The target is a DUF2019 domain-containing protein from an unclassified Pontibacter, or possibly one domain of it: MEKDLIEEYKSLAATCARTDYSDKASVKNHNKAVGRMSKIVEKIATGQTPEKTAQFIDLLNIPEHKTSLWAAIHILEKLSVNKENEQKALSVINLAAQGDSADALGYQYWLKNWKQNQK

The starting design is a 90-residue minibinder: SKLSKKEILDKLEKIMDDFAKKNEKTFKEFEPLRKKFEKLKKKLEKLKKKNASASEIKKLFVEFLKFSYYIGGLKILDNDEFFDLIKQLN

Modelled complex:
């Protein structure tokens, strides 16, 4: 029986949150998890029911393990969603983009590129 | 043959510089990230001058890897030599 894609995505976000940056295997595992998260979103975009898409969008409500941030980025990059959900995803990223930490600057740069690629 | 702390720092600095060259366009396009990287390089220079502890050096390179995540499209810099050098500090 195939594993639930939404639960797998959440588990991969938790894996990323547990990264030990001084450990080679942990870093490689993080990068594998990022790749799998991207593939899950691609599967949802091309082959899943509206119910699965709605379940994925609900991840915007889950702050643990930066799940909402991962989901927001993937929604804006890979899914077609209505204006309300687009704005919700943007608000999650905009909140994380506040300040001058490396995290915030990274999200500011992501937002700049995303805005430049809009029509 | 075990590398000295200085040799480890010089090699890690080269890895950081190669990363910056690979991401030169990003740093030109978004100066706040370039400035953040320059602060990391200044910290490295201070550690080289004060004969910093292994713990201090490791902490700087962890900070650099976290920085690389936000430049590298949410993937962490995955350089085998980097981790071999970090291992020698332990």
């Amino acid at each position: 029986m195939e594993k639930d894609l939404i639960e797998e995505y959440k588990s991969l976000a938790a894996t990323c949150a547990r990264t030990d940056y001084s450990d080679k295997a942990s870093v490689k595992n993080h990068n594998k998890a990022v790749g799998r998260m991207s593939k899950i979103v691609e599967k949802i975009a091309t082959g899943q029911t509206p119910e699965k898409t709605a379940q994925f969008i609900d991840l915007l409500n889950i702050p643990e393990h930066k799940t909402s941030l991962w989901a927001a980025i993937h929604i804006l990059e890979k899914l077609s969603v209505n204006k309300e959900n687009e704005q919700k995803a943007l608000s999650v990223i905009n909140l994380a983009a506040q300040g001058d930490s490396a995290d915030a600057l990274g999200y500011q740069y992501w937002l700049k590129n995303w805005k430049q690629n809009q029509k | 043959s075990k590398l000295s702390k200085k040799e480890i720092l010089d090699k890690l600095e080269k890895i950081m510089d190669d990363f910056a060259k690979k991401n030169e366009k990003t740093f030109k396009e978004f100066e706040p990230l370039r400035k953040k990287f320059e602060k990391l390089k200044k910290k490295l220079e201070k550690l080289k001058k004060k004969n910093a502890s292994a713990s201090e050096i490791k902490k700087l390179f962890v900070e650099f890897l976290k920085f690389s995540y936000y430049i590298g499209g949410l993937k962490i810099l995955d350089n085998d030599e980097f981790f071999d050098l970090i291992k020698q500090l332990n």

The site has two main parts. One runs from target Tyr21 to Val34 and mixes nonpolar surface with Lys24, Lys28, His30 and Asn31. The binder covers it with its third and fourth helices and the loop between them. The other runs from target Asp100 to Asn113 and offers Leu105 and Tyr109 to the binder's first two helices. All structures and binding effects described here are computed, and only experiments could confirm them.

The first mutant has asparagine in place of Lys36, tyrosine in place of Asp80 and histidine in place of Phe83, and predicted affinity decreases. His83 keeps the old ring's packing and adds a hydrogen bond to the backbone of target Tyr21. However, Tyr80 forfeits salt bridges to target Lys24 and Lys28, and Asn36 no longer reaches target Asp100 or Ala102. The lost charge pairing is a plausible cause, though it is not isolated.

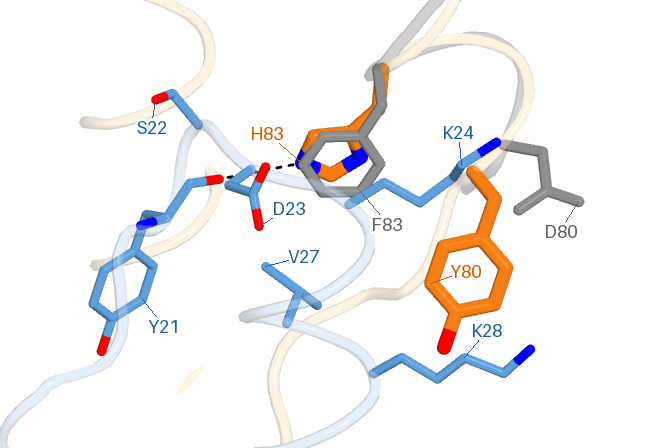
Histidine in place of Phe83 and tyrosine in place of Asp80, with old side chains gray, new ones orange, and target residues including Tyr21, Lys24 and Lys28 blue. Dashes in these pictures mark polar contacts in a single prediction; only those that persist from model to model count as bonds in the text.

Serine in place of Glu29, glutamate in place of Ile76 and methionine in place of Ile86 together weaken the starting design's modelled interaction. In the binder's loop, Ile76 rests against target Tyr21, Val27 and His30, while its backbone bonds to target Asn31. Glutamate keeps none of this, probably because a charge suits that largely nonpolar patch poorly. Ser29 also gives up a hydrogen bond to target Tyr109.

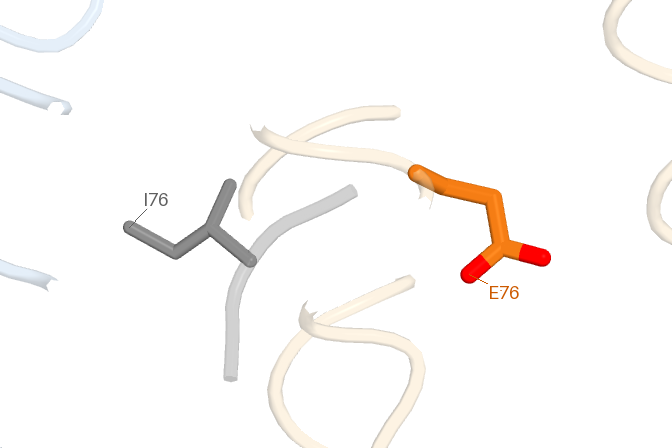
Glutamate in place of Ile76, with the old binder laid onto the new pose and no target residue near enough to draw.

Glutamate in place of Tyr69 is predicted to be advantageous. This third-helix position trades packing against target His30 and Trp70 for a hydrogen bond to target Tyr21. A carboxylate is a good acceptor for a tyrosine hydroxyl, which may explain the gain. The mutant becomes the running best.

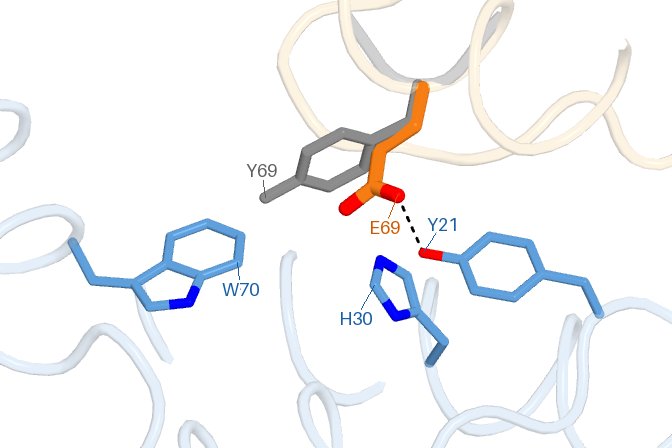
Glutamate in place of Tyr69, beside target Tyr21, His30 and Trp70.

With glutamate in place of Lys36, glycine in place of Leu74 and glutamate in place of Asp78, predicted affinity increases. In the loop, the longer Glu78 keeps the salt bridge to target Lys28 and adds a hydrogen bond to target Asn31. Gly74 loses contact with target Trp70 but retains the backbone bond to target His30. Glu36 lies against target Ala102 and Leu105, without the old bond to target Asp100. No single change can take the credit, and all three are carried forward.

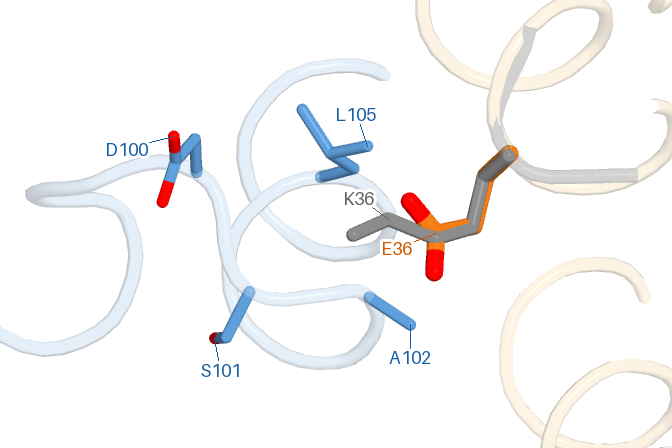
Glutamate in place of Lys36, near target Asp100, Ser101, Ala102 and Leu105.

Glutamate in place of the binder's Lys28 is predicted to be tolerated. Neither side chain engages the target steadily from this first-helix position, so the charge reversal apparently matters little. The running best stays as it is.

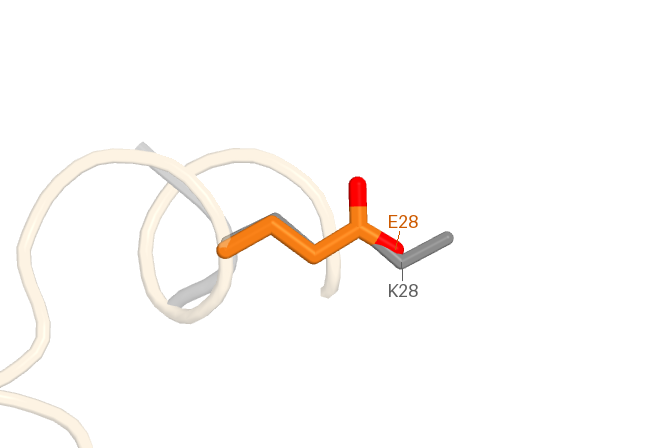
Glutamate in place of binder Lys28, with no target residue close enough to show.

Combining isoleucine in place of Thr26, glutamate in place of Lys28 and glycine in place of Asn51 leaves predicted affinity about the same. Of these binder positions only 26 meets the target. Isoleucine still leans on target Tyr109 but cannot form threonine's hydrogen bond, suggesting that this bond is dispensable. The changes are not kept.

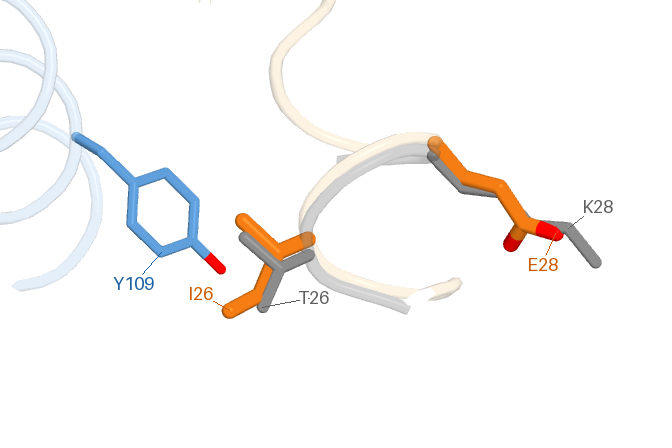
Isoleucine in place of Thr26 and glutamate in place of binder Lys28, with target Tyr109.

The modelled interaction holds steady with aspartate in place of Glu45. The change preserves the charge at a second-helix position that has no lasting target contact, and it is not adopted.

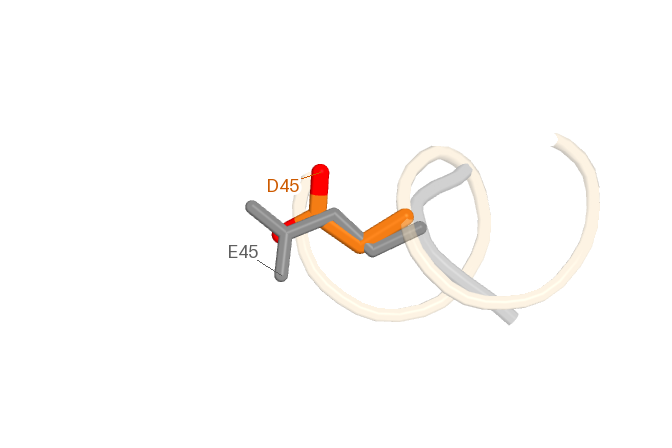
Aspartate in place of Glu45, with no target residue within drawing range.

A mutant with methionine in place of Phe30, phenylalanine in place of Tyr70, methionine in place of Lys75 and leucine in place of Phe83 has lower predicted affinity. Positions 70 and 75 keep their partners. Met30, however, loses target Leu105 and Lys112, and Leu83 loses target Ser22 and Asp23. Broad aromatic rings may cover these surfaces better than aliphatic chains do.

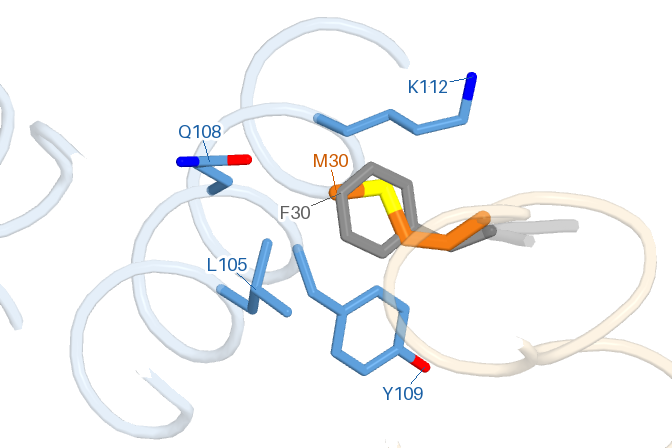
Methionine in place of Phe30, beside target Leu105, Gln108, Tyr109 and Lys112.

Leucine in place of Glu69 is predicted to be damaging. The hydrogen bond to target Tyr21 disappears, and leucine only grazes that ring and target His30. Since both tyrosine and leucine fare worse than glutamate here, the polar link to target Tyr21 appears to matter more than bulk.

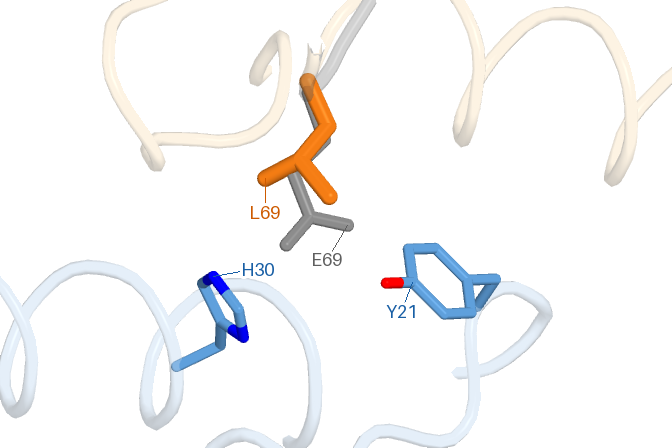
Leucine in place of Glu69, with target Tyr21 and His30.

With leucine in place of Phe30, the modelled interaction gets weaker. From the loop after the first helix, phenylalanine spans target Leu105, Gln108, Tyr109 and Lys112, whereas leucine merely brushes target Lys112 and Asn113. Binder Thr26 and Glu29 also lose their hydrogen bonds to target Tyr109, and binder Leu33 parts from target Leu105. The ring therefore seems to help seat its neighbours.

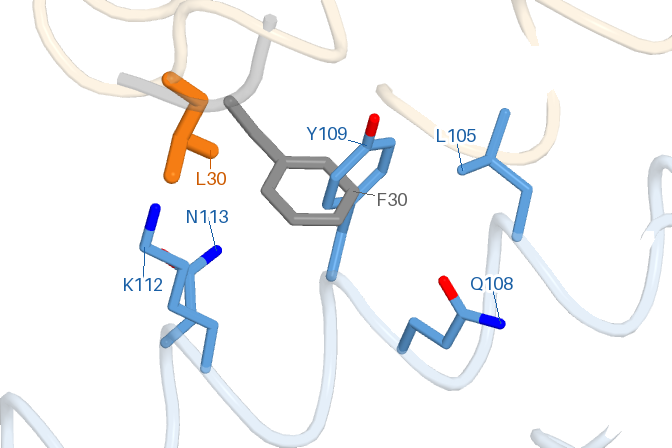
Leucine in place of Phe30, near target Leu105, Gln108, Tyr109, Lys112 and Asn113.

Leucine in place of Thr26 makes little difference to predicted affinity. Like isoleucine, it preserves the packing against target Tyr109 without the hydrogen bond, so nonpolar contact seems sufficient here. The running best retains threonine.

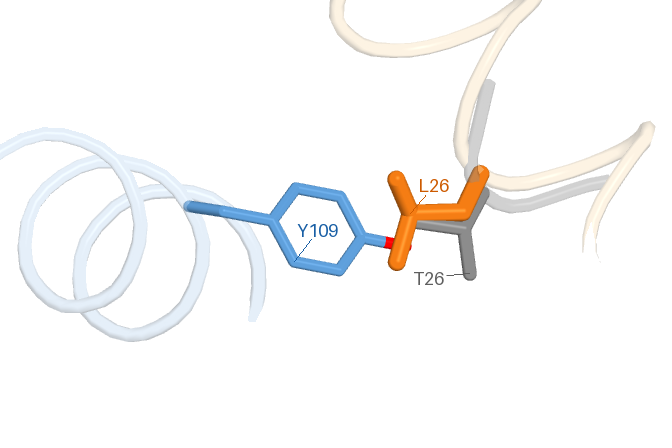
Leucine in place of Thr26, beside target Tyr109.

With arginine in place of Glu29, leucine in place of Phe30, alanine in place of Pro32 and alanine in place of Val62, predicted affinity decreases sharply. Arg29 loses the hydrogen bond to target Tyr109, and Leu30 holds only that tyrosine among the ring's former partners. Ala32 falls short of target Leu105, and Ala62 scarcely reaches target Tyr21. Leu30 is unfavourable alone, and thinning both parts of the interface probably compounds the loss.

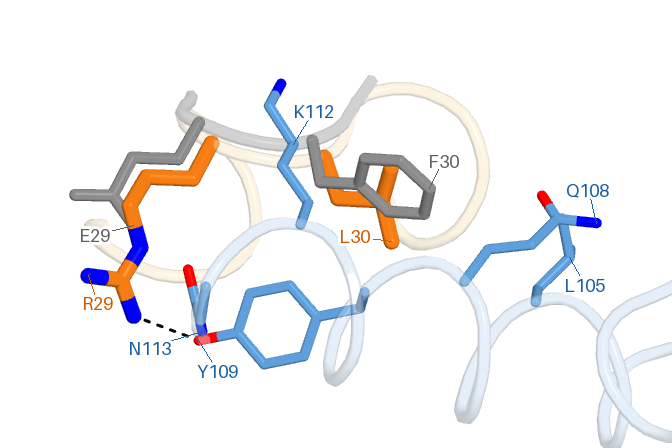
Leucine in place of Phe30 and arginine in place of Glu29, near target Leu105, Tyr109, Lys112 and Asn113.

Glutamine in place of Glu36 is predicted to be neutral. The amide stays against target Ala102, although packing with target Leu105 lapses. A negative charge thus seems unnecessary at this second-helix position, but Glu36 remains in the running best.

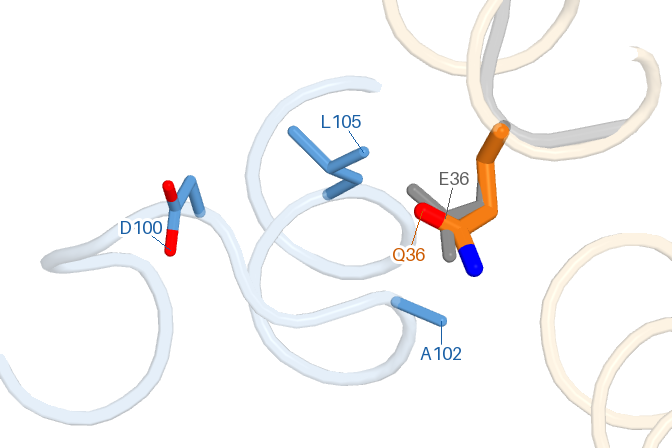
Glutamine in place of Glu36, with target Asp100, Ala102 and Leu105.

Phenylalanine in place of both Tyr70 and Gly74, together with lysine in place of Glu78, weakens the modelled interaction. Phe74 gains extensive contact with target Trp70, Ile73, Tyr107 and Trp110, and Phe70 shifts toward target Gly106 and Tyr107. Lys78, however, loses the salt bridge to target Lys28 and the hydrogen bond to target Asn31. Placing like charges together may outweigh the added packing, though the effects cannot be separated.

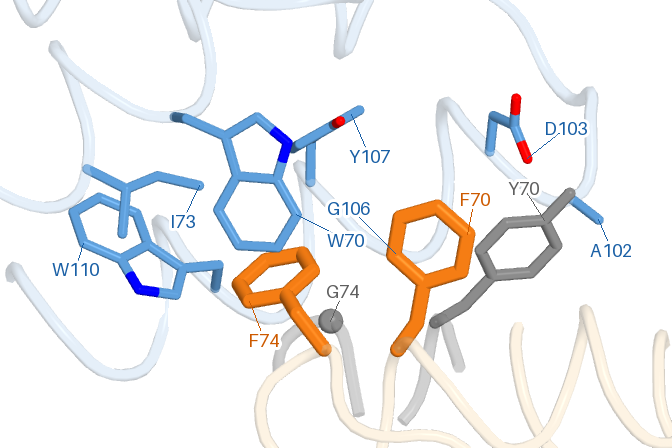
Phenylalanine in place of Gly74 and of Tyr70, among target residues including Trp70, Asp103, Tyr107 and Trp110.

Glycine in place of Leu12, lysine in place of Arg34, serine in place of Ala54 and serine in place of Tyr70 together strengthen the modelled interaction. Only position 70, on the third helix, contacts the target. Its small hydroxyl side chain stays against target Ala102 and forms a hydrogen bond to target Asp103. That is the likeliest source of the gain, although the other changes could act through the fold. All four enter the running best.

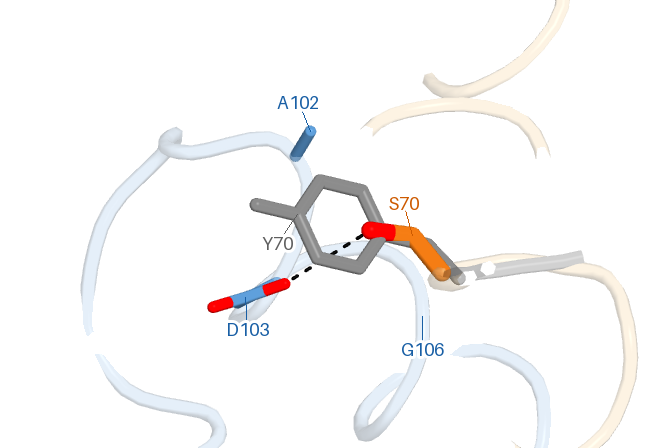
Serine in place of Tyr70, beside target Ala102, Asp103 and Gly106.

Predicted affinity is essentially unchanged with valine in place of Leu65. The smaller branched side chain still reaches target Tyr21 from the third helix, which apparently suffices even though binder Val62 slips off that ring. Leucine is retained.

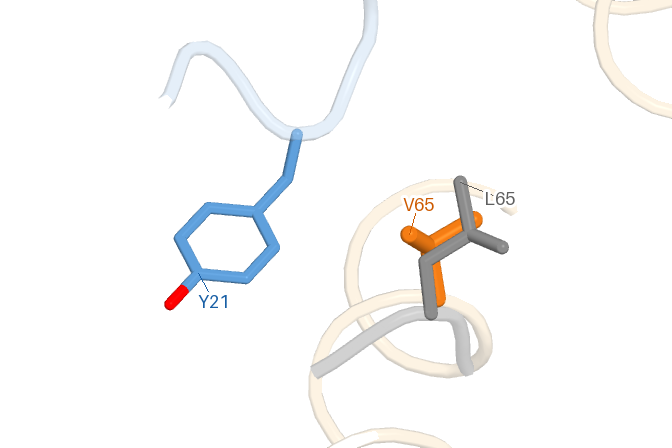
Valine in place of Leu65, with target Tyr21.

Tryptophan in place of Phe30 is predicted to be tolerated. The larger ring keeps target Gln108 and Tyr109 and extends to target Lys112. This fits a preference for an aromatic side chain, with no evident reward for extra size, and the change is not carried forward.

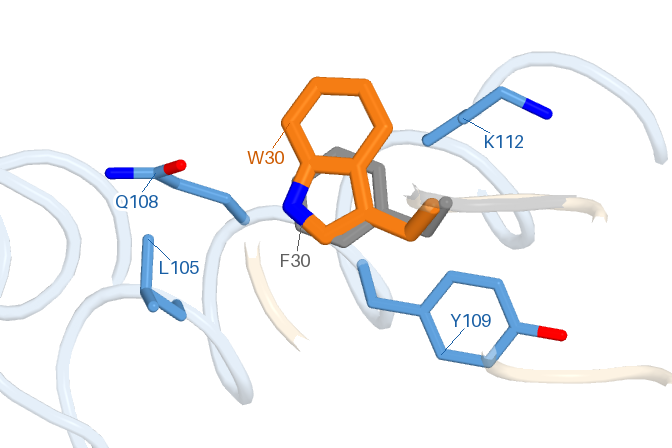
Tryptophan in place of Phe30, near target Leu105, Gln108, Tyr109 and Lys112.

Alanine in place of Leu65, glutamate in place of Ile76 and leucine in place of Phe83 are together predicted to be severely damaging. Ala65 still touches target Tyr21, but Glu76 abandons target Tyr21, Val27 and His30, and Leu83 loses target Asp23. The loop's backbone bonds to target His30 and Asn31 also break, as does the bond from binder Ser70 to target Asp103. Both mutants containing Glu76 disturb this loop, pointing to isoleucine as its anchor, although neither tests it alone.

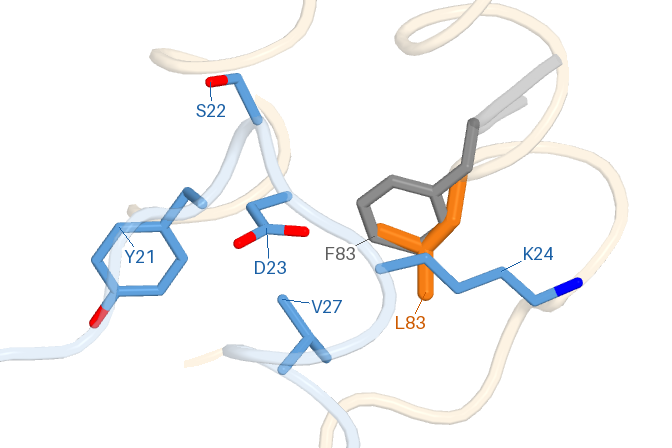
Leucine in place of Phe83, beside target Tyr21, Ser22, Asp23, Lys24 and Val27.

Threonine in place of Ile86 leaves the modelled interaction much as it is. Both side chains meet target Ser22 from the fourth helix, so this contact seems indifferent to a little polarity. The change is not kept.

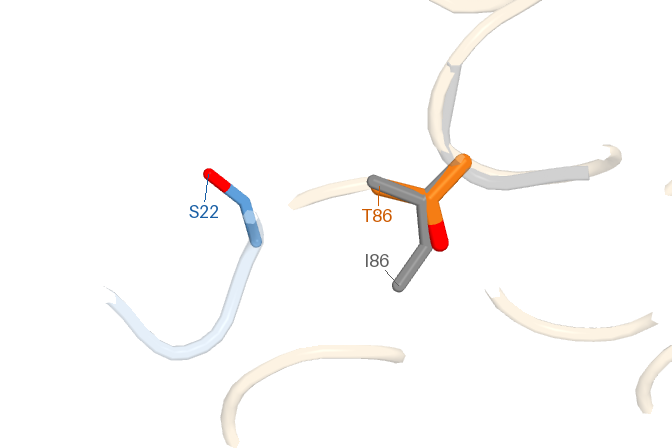
Threonine in place of Ile86, with target Ser22.

The overall best design carries Gly12, Lys34, Glu36, Ser54, Glu69, Ser70, Gly74 and Glu78. Its interface is predicted with confidence, and its predicted binding is far better than that of the starting design.

Its sequence is: SKLSKKEILDKGEKIMDDFAKKNEKTFKEFEPLKKEFEKLKKKLEKLKKKNASSSEIKKLFVEFLKFSESIGGGKILENDEFFDLIKQLN

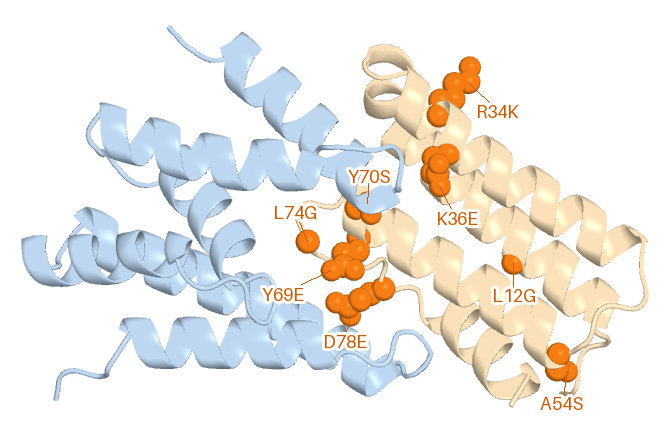
The whole final complex, with the target pale blue, the binder pale orange and side chains that differ from the start as orange spheres.

Around target Tyr21, the predictions favor a hydrogen-bonding glutamate at binder position 69, set among nonpolar side chains at 62, 65 and 76. Against target Gln108 and Tyr109 they favor an aromatic ring at binder position 30, with Pro32 and Leu33 covering target Leu105. The preferences at 69 and 30 are the best supported, because single changes test them.

Combined changes suggest further preferences: isoleucine at binder position 76, phenylalanine at 83, acids at 78 and 80 facing target Lys28 and Lys24, and a small hydrogen-bond donor at 70 facing target Asp103. Binder positions 26, 36, 65 and 86 accept modest substitutions. The predictions disfavor leucine at 30 or 69 and, less certainly, glutamate at 76 or loss of the acids opposite the target's lysines, even when packing is added elsewhere.